# Tuning an antibody against ribosomal protein uL30

The target is large ribosomal subunit protein uL30: MPKKLKIKLVKSPIGYSWDQKDTVKRLGLKKLNQVVIKDDLPQIRGMIRKVKHLVEVEEIEEGGSNA

The starting antibody Fv, numbered sequentially along each chain, is: VH: QVQLVQSGAEVKKPGASVKVSCKASGYTFTSSAVHWVRQAPGQGLEWMGRIFPSLDMPKYAPRLQDRVTMTRDTSTSTVYMELSSLRSEDTAVYYCARRGGGLQPGKAVWGQGTTVTVSS VL: DVVMTQSPLSLPVTLGQPASISCKSSQSDVHNIGDTSFNWFQQRPGQSPRRLIYKVSNRVSGVPDRFSGSGSGTDFTLKISRVEAEDVGVYYCMQTNFSSSTFGQGTRLEIK

In silico complex, binder last:
Amino acid sequence: MPKKLKIKLVKSPIGYSWDQKDTVKRLGLKKLNQVVIKDDLPQIRGMIRKVKHLVEVEEIEEGGSNA
Amino acid sequence: QVQLVQSGAEVKKPGASVKVSCKASGYTFTSSAVHWVRQAPGQGLEWMGRIFPSLDMPKYAPRLQDRVTMTRDTSTSTVYMELSSLRSEDTAVYYCARRGGGLQPGKAVWGQGTTVTVSS
Amino acid sequence: DVVMTQSPLSLPVTLGQPASISCKSSQSDVHNIGDTSFNWFQQRPGQSPRRLIYKVSNRVSGVPDRFSGSGSGTDFTLKISRVEAEDVGVYYCMQTNFSSSTFGQGTRLEIK
Repeated sequence: MPKKLKIKLVKSPIGYSWDQKDTVKRLGLKKLNQVVIKDDLPQIRGMIRKVKHLVEVEEIEEGGSNA
Repeated sequence: QVQLVQSGAEVKKPGASVKVSCKASGYTFTSSAVHWVRQAPGQGLEWMGRIFPSLDMPKYAPRLQDRVTMTRDTSTSTVYMELSSLRSEDTAVYYCARRGGGLQPGKAVWGQGTTVTVSS
Repeated sequence: DVVMTQSPLSLPVTLGQPASISCKSSQSDVHNIGDTSFNWFQQRPGQSPRRLIYKVSNRVSGVPDRFSGSGSGTDFTLKISRVEAEDVGVYYCMQTNFSSSTFGQGTRLEIK
């Protein structure tokens, strides 16, 4: 299974282009500081790149379980 | 099989800059973030920042953000860390590291370290 | 910024006895969805650090089962059930969040 990414909205998309607002919405990010988990796929990385000034990203460790 | 090989030791004067390279092999370079950590003599570990090579998204420790730049060259599978306006307290061993994955989850991979000495 | 506070900073232990190292984070990751990125590292004298524990309680492959991690919120613990001579070194906790990664100050484990 591909690894996953945690994506956090850290800046409001208000005042940015429609395309960037749509991208934030398609990532499932509705409010500031919301975190979503997405598969690490080329299309997801492309969406992150489009809105990299609005989000922060962290890798999720493969294997094991969280305590 | 996963390896991070760093450039050699550097001796610098205060006020200069240093650029340390970290060449990755044995995995898809763009699939994982690369972190930089340093350790001054007799001191603990200090996280300096990380970069996602495919996203060109660096993130820096707040204490260093005005002096550090992290870049990558995907054609050579290499990340770089450049620290400017060097001071004597920047004397340290500099490590690049990435998180494990695939067959060895959780296992971190560290470069061999690059000693940077800042002296007048 | 997140501050990671370890205790004790120096830990002399008799061979074969248990050891326990505490790490407290100045900030809870209460809004985190998914796993907690909390780690323990070991640095033996003259060596590069190595990761022992990831995601709070998961041992890295090859780490002896006498090492265990636990905790949640802001309080985390590394335990060694029976200290061996090879366990001498400095132990660091580390937490990653979206803003940064932060190491604790280190705990020097010594055989007394």

All structures and binding outcomes here are computed predictions rather than measurements.

## 1. Heavy-chain G102D and G106Y

Heavy-chain G102 hydrogen-bonds through its backbone to target E62, while G106 grazes target E61 and E62. Is this mutant a predicted improvement or a regression over the starting design?

A regression, so the start remains the running best. Neither new residue holds a steady target contact, and light-chain N58 stops resting against target G64. The loop may need glycine's small size or flexibility, though either substitution could be responsible.

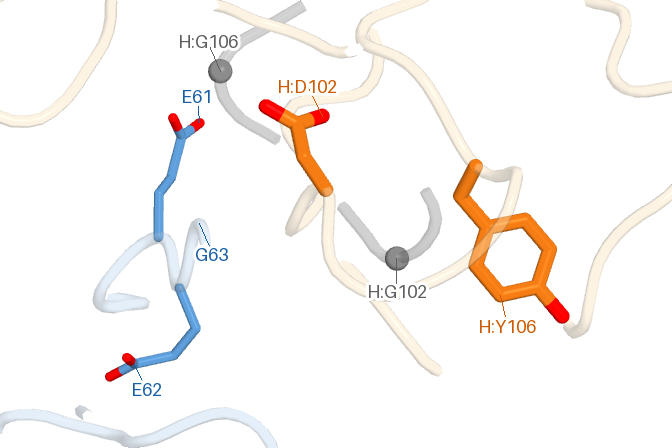
Heavy-chain G102D and G106Y, with old residues gray, new ones orange, and target E61, E62 and G63 blue. Dashes in these pictures mark polar contacts in a single prediction; the text counts only contacts that most of the models share.

## 2. Heavy-chain S32R and light-chain S99P

Heavy-chain S32 brushes target K3 and E59, and light-chain S99 just reaches target E56. Is predicted binding worse or better with these substitutions?

Better, and both enter the running best. Heavy-chain R32 forms a salt bridge with target E62, despite lying near the positive target K3, and light-chain P99 settles against target E56. Light-chain H31, G34 and Y54 gain hydrogen bonds to target K8, N66 and G64, respectively. Charge pairing and a stiffer loop may both help, but their effects cannot be separated.

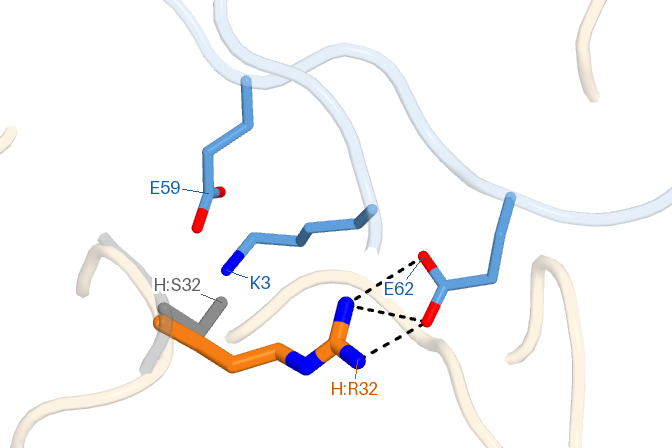
Heavy-chain S32R with target K3, E59 and E62.

## 3. Heavy-chain G106V and light-chain N58L

Heavy-chain G106 grazes target E61, while light-chain N58 lies against target G64 and hydrogen-bonds to the backbone of target S65. Does this pair compromise modelled binding relative to the running best?

Yes, severely. Neither replacement keeps a steady contact, and heavy-chain T30 and S31 lose backbone hydrogen bonds to target R45. Leucine lacks asparagine's polar amide and valine may strain the loop, so both are plausible causes.

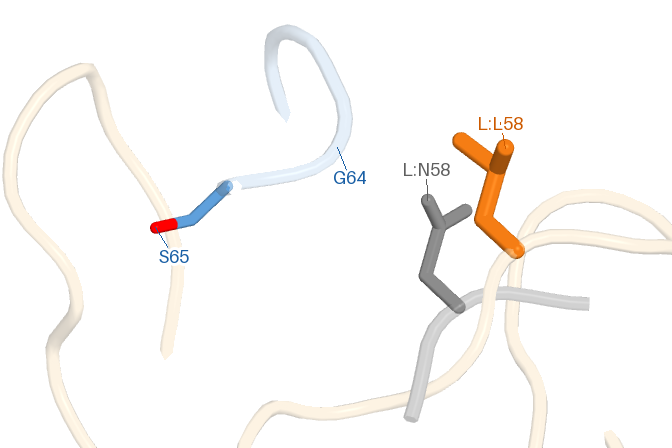
Light-chain N58L with target G64 and S65.

## 4. Light-chain F98P

Light-chain F98 spreads across the target's strands, touching K6, K8, V35, E56, V57 and E58. If we make F98P, do we lose predicted affinity?

Yes, it falls. Proline only skims target K6, E56 and E58, and neighbouring light-chain P99 loses its packing against target E56. The small ring probably cannot cover the surface that phenylalanine does.

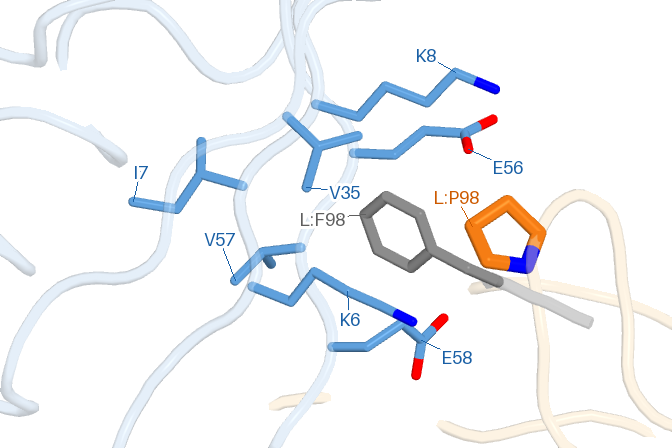
Light-chain F98P with target K6 to K8, V35 and E56 to E58.

## 5. Heavy-chain G106N and light-chain T96L

Heavy-chain G106 lightly touches target E61, and light-chain T96 has no lasting target contact in the running best. Do these substitutions cost us anything in computed binding?

Yes, a great deal. Heavy-chain N106 brushes target G64, and light-chain L96 remains unengaged. Heavy-chain R32 loses its salt bridge to target E62, and light-chain I33 its packing against target V35. The damage looks indirect, perhaps because larger side chains displace the loops.

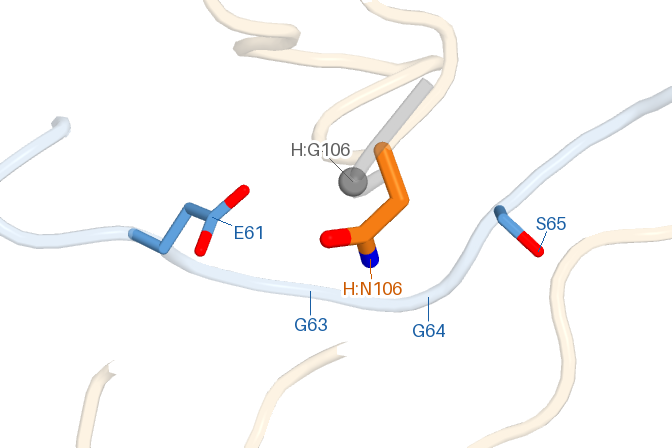
Heavy-chain G106N with target E61, G63, G64 and S65.

## 6. Light-chain D35H

Light-chain D35 rests against target I60. Which is predicted to bind more strongly, the D35H mutant or the running best?

Neither; they look equivalent, and aspartate stays. Histidine contacts target I37, I60 and N66, hydrogen-bonding to N66 and, through its backbone, to target K6. However, light-chain G34 loses its bond to target N66, and light-chain Y54 its packing against target G64. The gains and losses may cancel.

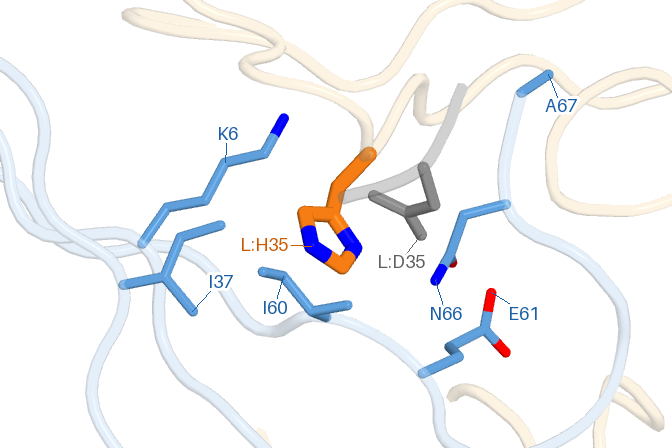
Light-chain D35H with target K6, I37, I60 and N66.

## 7. Light-chain I33L

Light-chain I33 sits on the hydrophobic target residues V35 and I37. Is I33L a predicted improvement or a regression over the running best?

Neither; it performs on par and is not kept. Leucine covers the same residues, suggesting that this patch accepts either shape of aliphatic side chain.

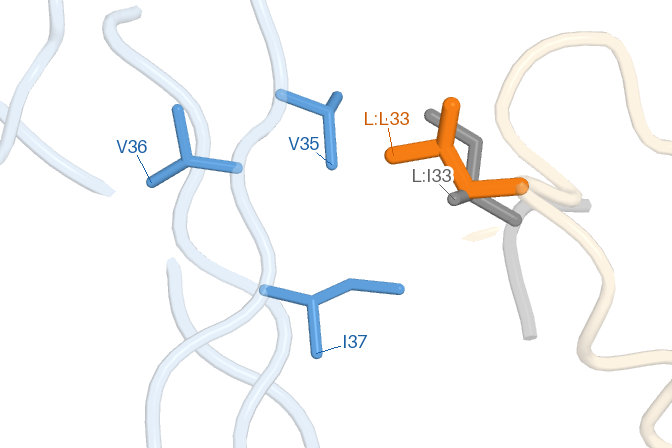
Light-chain I33L with target V35, V36 and I37.

## 8. Heavy-chain R99L

Heavy-chain R99 forms salt bridges with target E58 and E61 and hydrogen-bonds to the backbone of target E59. Is modelled binding worse or better with R99L?

Worse. Leucine only grazes target E61. Heavy-chain G101 and G106 gain backbone hydrogen bonds to that glutamate, but these apparently cannot replace a positive charge beside such an acidic stretch.

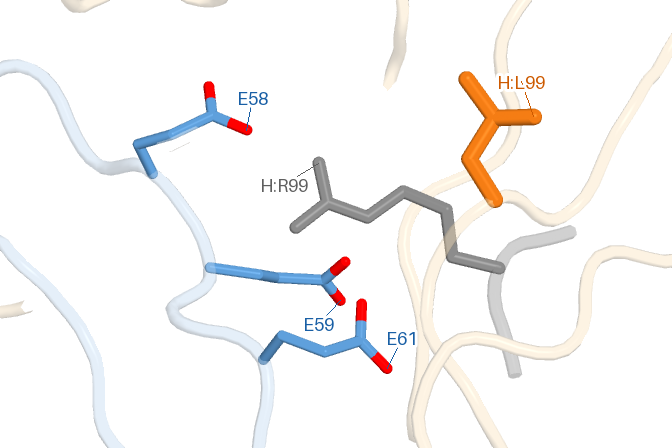
Heavy-chain R99L with target E58, E59 and E61.

## 9. Light-chain N32D

Light-chain N32 makes only glancing contact with target K6. Does N32D compromise predicted binding relative to the running best?

No, it's an improvement and is carried forward. Aspartate still only brushes target K6, and light-chain I33 stops packing against target V35, so the contacts don't explain the gain.

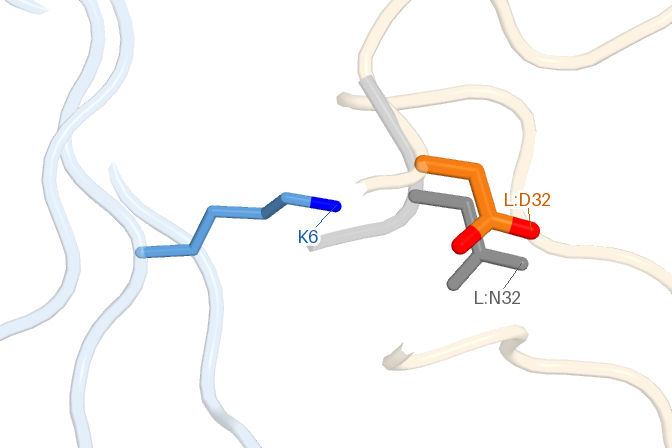
Light-chain N32D with target K6.

## 10. Heavy-chain G101R

Heavy-chain G101 just reaches target E62. If we make G101R, do we lose computed affinity?

Yes, it falls sharply. Arginine forms no salt bridge with target E62 and hardly touches it. Heavy-chain R99 gains a bridge to target E61, but light-chain G34 and D35 lose contacts with target N66 and I60, respectively. Loop shape may matter more here than complementary charge.

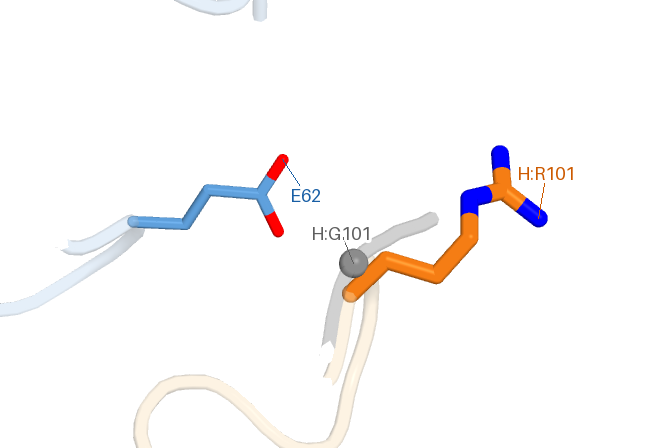
Heavy-chain G101R with target E62.

## 11. Heavy-chain F52I

Heavy-chain F52 lies along target V57, E58 and E59. Does F52I cost us anything in predicted binding?

No, it gains binding and becomes the running best. Isoleucine contacts only target V57, while heavy-chain T30 loses its bond to target R45 and heavy-chain M57 its packing against target I48. A smaller hydrophobe might fit more comfortably, but the contacts alone offer no explanation.

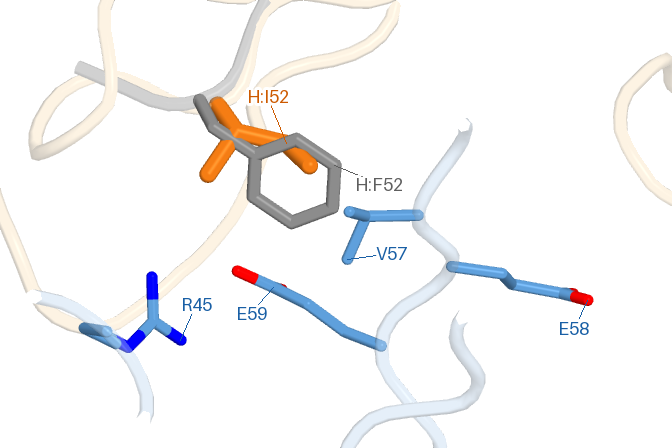
Heavy-chain F52I with target R45, V57, E58 and E59.

## 12. Light-chain H31D

Light-chain H31 hydrogen-bonds to target K6 and K8 and leans on target K8 and V35. Which is expected to bind more strongly, the H31D mutant or the running best?

Neither; they look equivalent, and histidine stays. Aspartate merely skims target K6, while heavy-chain R99 gains a salt bridge to target E58. That bridge may compensate, or histidine's contacts may contribute little.

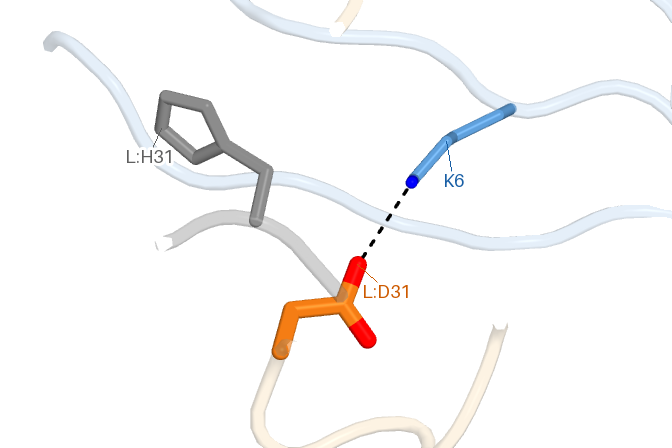
Light-chain H31D with target K6, the old binder overlaid on the new pose.

## 13. Light-chain Y54I

Light-chain Y54, a framework residue, lies against target G63 and G64 and hydrogen-bonds to the latter's backbone. Is Y54I a predicted improvement or a regression over the running best?

A large regression. Isoleucine only brushes target E61 to G64, and bonds from other binder residues to target R45, E62 and N66 disappear. Tyrosine's flat ring and hydroxyl probably help hold this glycine-rich target loop in place.

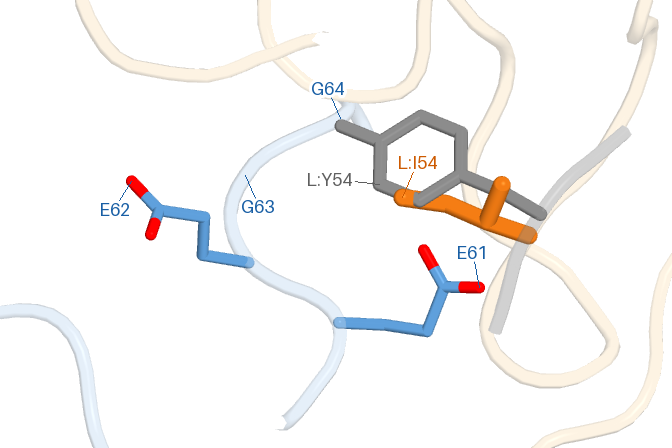
Light-chain Y54I with target E61 to G64.

## 14. Heavy-chain G106N

Heavy-chain G106 still only grazes target E61. Is modelled binding worse or better with G106N alone?

Far worse. Asparagine finds no steady contact, heavy-chain S31 loses its bond to target R45, and light-chain H31 its bonds to target K6 and K8. Every mutant that replaces this glycine fares worse, and this one isolates the position. The loop likely needs a tight space or backbone conformation that suits glycine.

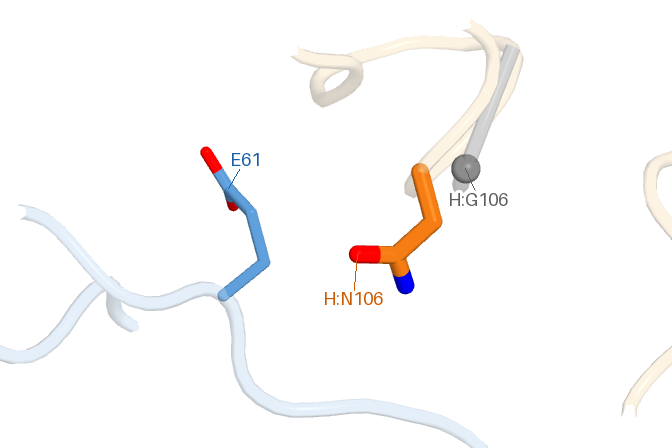
Heavy-chain G106N with target E61.

## 15. Heavy-chain S31W

Heavy-chain S31 hydrogen-bonds through its backbone to target K3 and R45. Does S31W compromise computed binding relative to the running best?

Yes, it does. Tryptophan loses both bonds and only skims target R45 and E59, while contacts elsewhere reshuffle. Its bulk probably pushes the backbone out of bonding position.

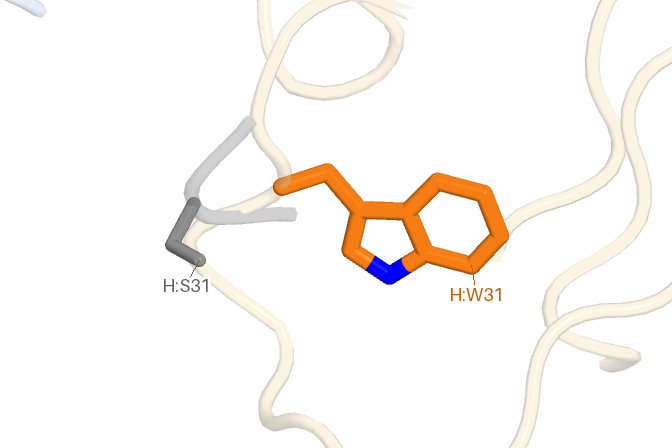
Heavy-chain S31W, with no target residue close enough to draw.

## 16. Light-chain D32N

Light-chain D32 lightly touches target K6. If we restore asparagine with D32N, do we lose predicted affinity?

No, it holds, and the running best keeps aspartate. Asparagine makes the same faint contact. Aspartate's earlier advantage may therefore depend on the surrounding sequence or reflect variation between predictions.

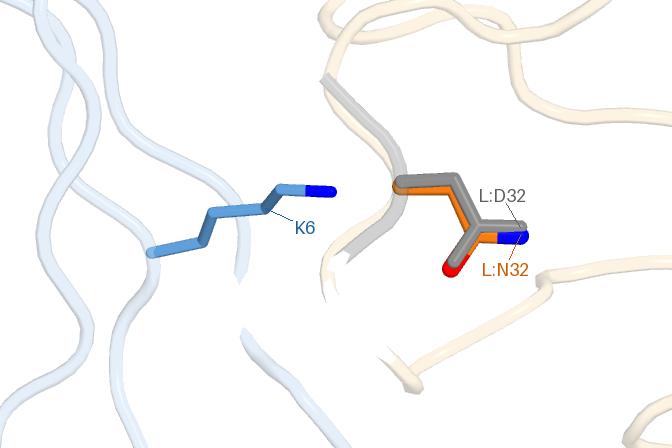
Light-chain D32N with target K6.

## What the predictions favor

The overall best design carries heavy-chain S32R and F52I with light-chain N32D and S99P. It is predicted to bind far better than the start, with a confidently modelled interface.

Its sequence is: VH: QVQLVQSGAEVKKPGASVKVSCKASGYTFTSRAVHWVRQAPGQGLEWMGRIIPSLDMPKYAPRLQDRVTMTRDTSTSTVYMELSSLRSEDTAVYYCARRGGGLQPGKAVWGQGTTVTVSS VL: DVVMTQSPLSLPVTLGQPASISCKSSQSDVHDIGDTSFNWFQQRPGQSPRRLIYKVSNRVSGVPDRFSGSGSGTDFTLKISRVEAEDVGVYYCMQTNFPSSTFGQGTRLEIK

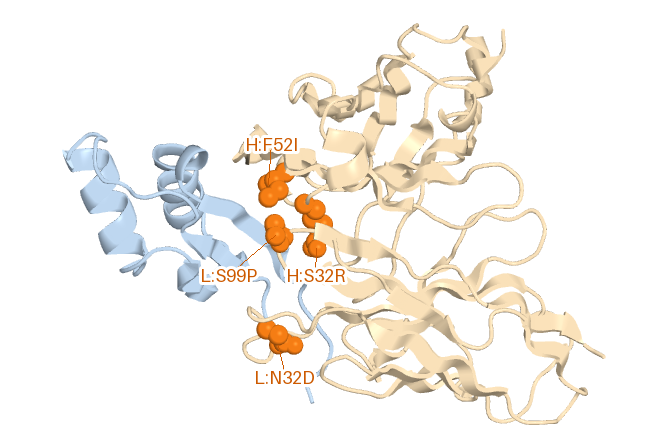
The final complex, with the target pale blue, the binder pale orange and the changed side chains as orange spheres.

Along the target's acidic stretch from E58 to E62, the predictions favor arginine at heavy-chain 99. They also favor arginine at heavy-chain 32 together with proline at light-chain 99, a pair tested only jointly. Aromatic residues appear to carry much of the packing: light-chain F98 across the target's strands and light-chain Y54 against its glycine-rich loop.

Smaller hydrophobes suit other spots, with isoleucine at heavy-chain 52 against target V57, and isoleucine or leucine at light-chain 33 against target I37. Light-chain 31 and 35 accept histidine or aspartate, and the preference for aspartate at light-chain 32 is uncertain.

The predictions argue against bulk at heavy-chain 31 and against replacing heavy-chain G101 or G106, even though those glycines hardly touch the target. Heavy-chain G102 and light-chain N58 also look worth keeping for their hydrogen bonds, though neither is tested alone.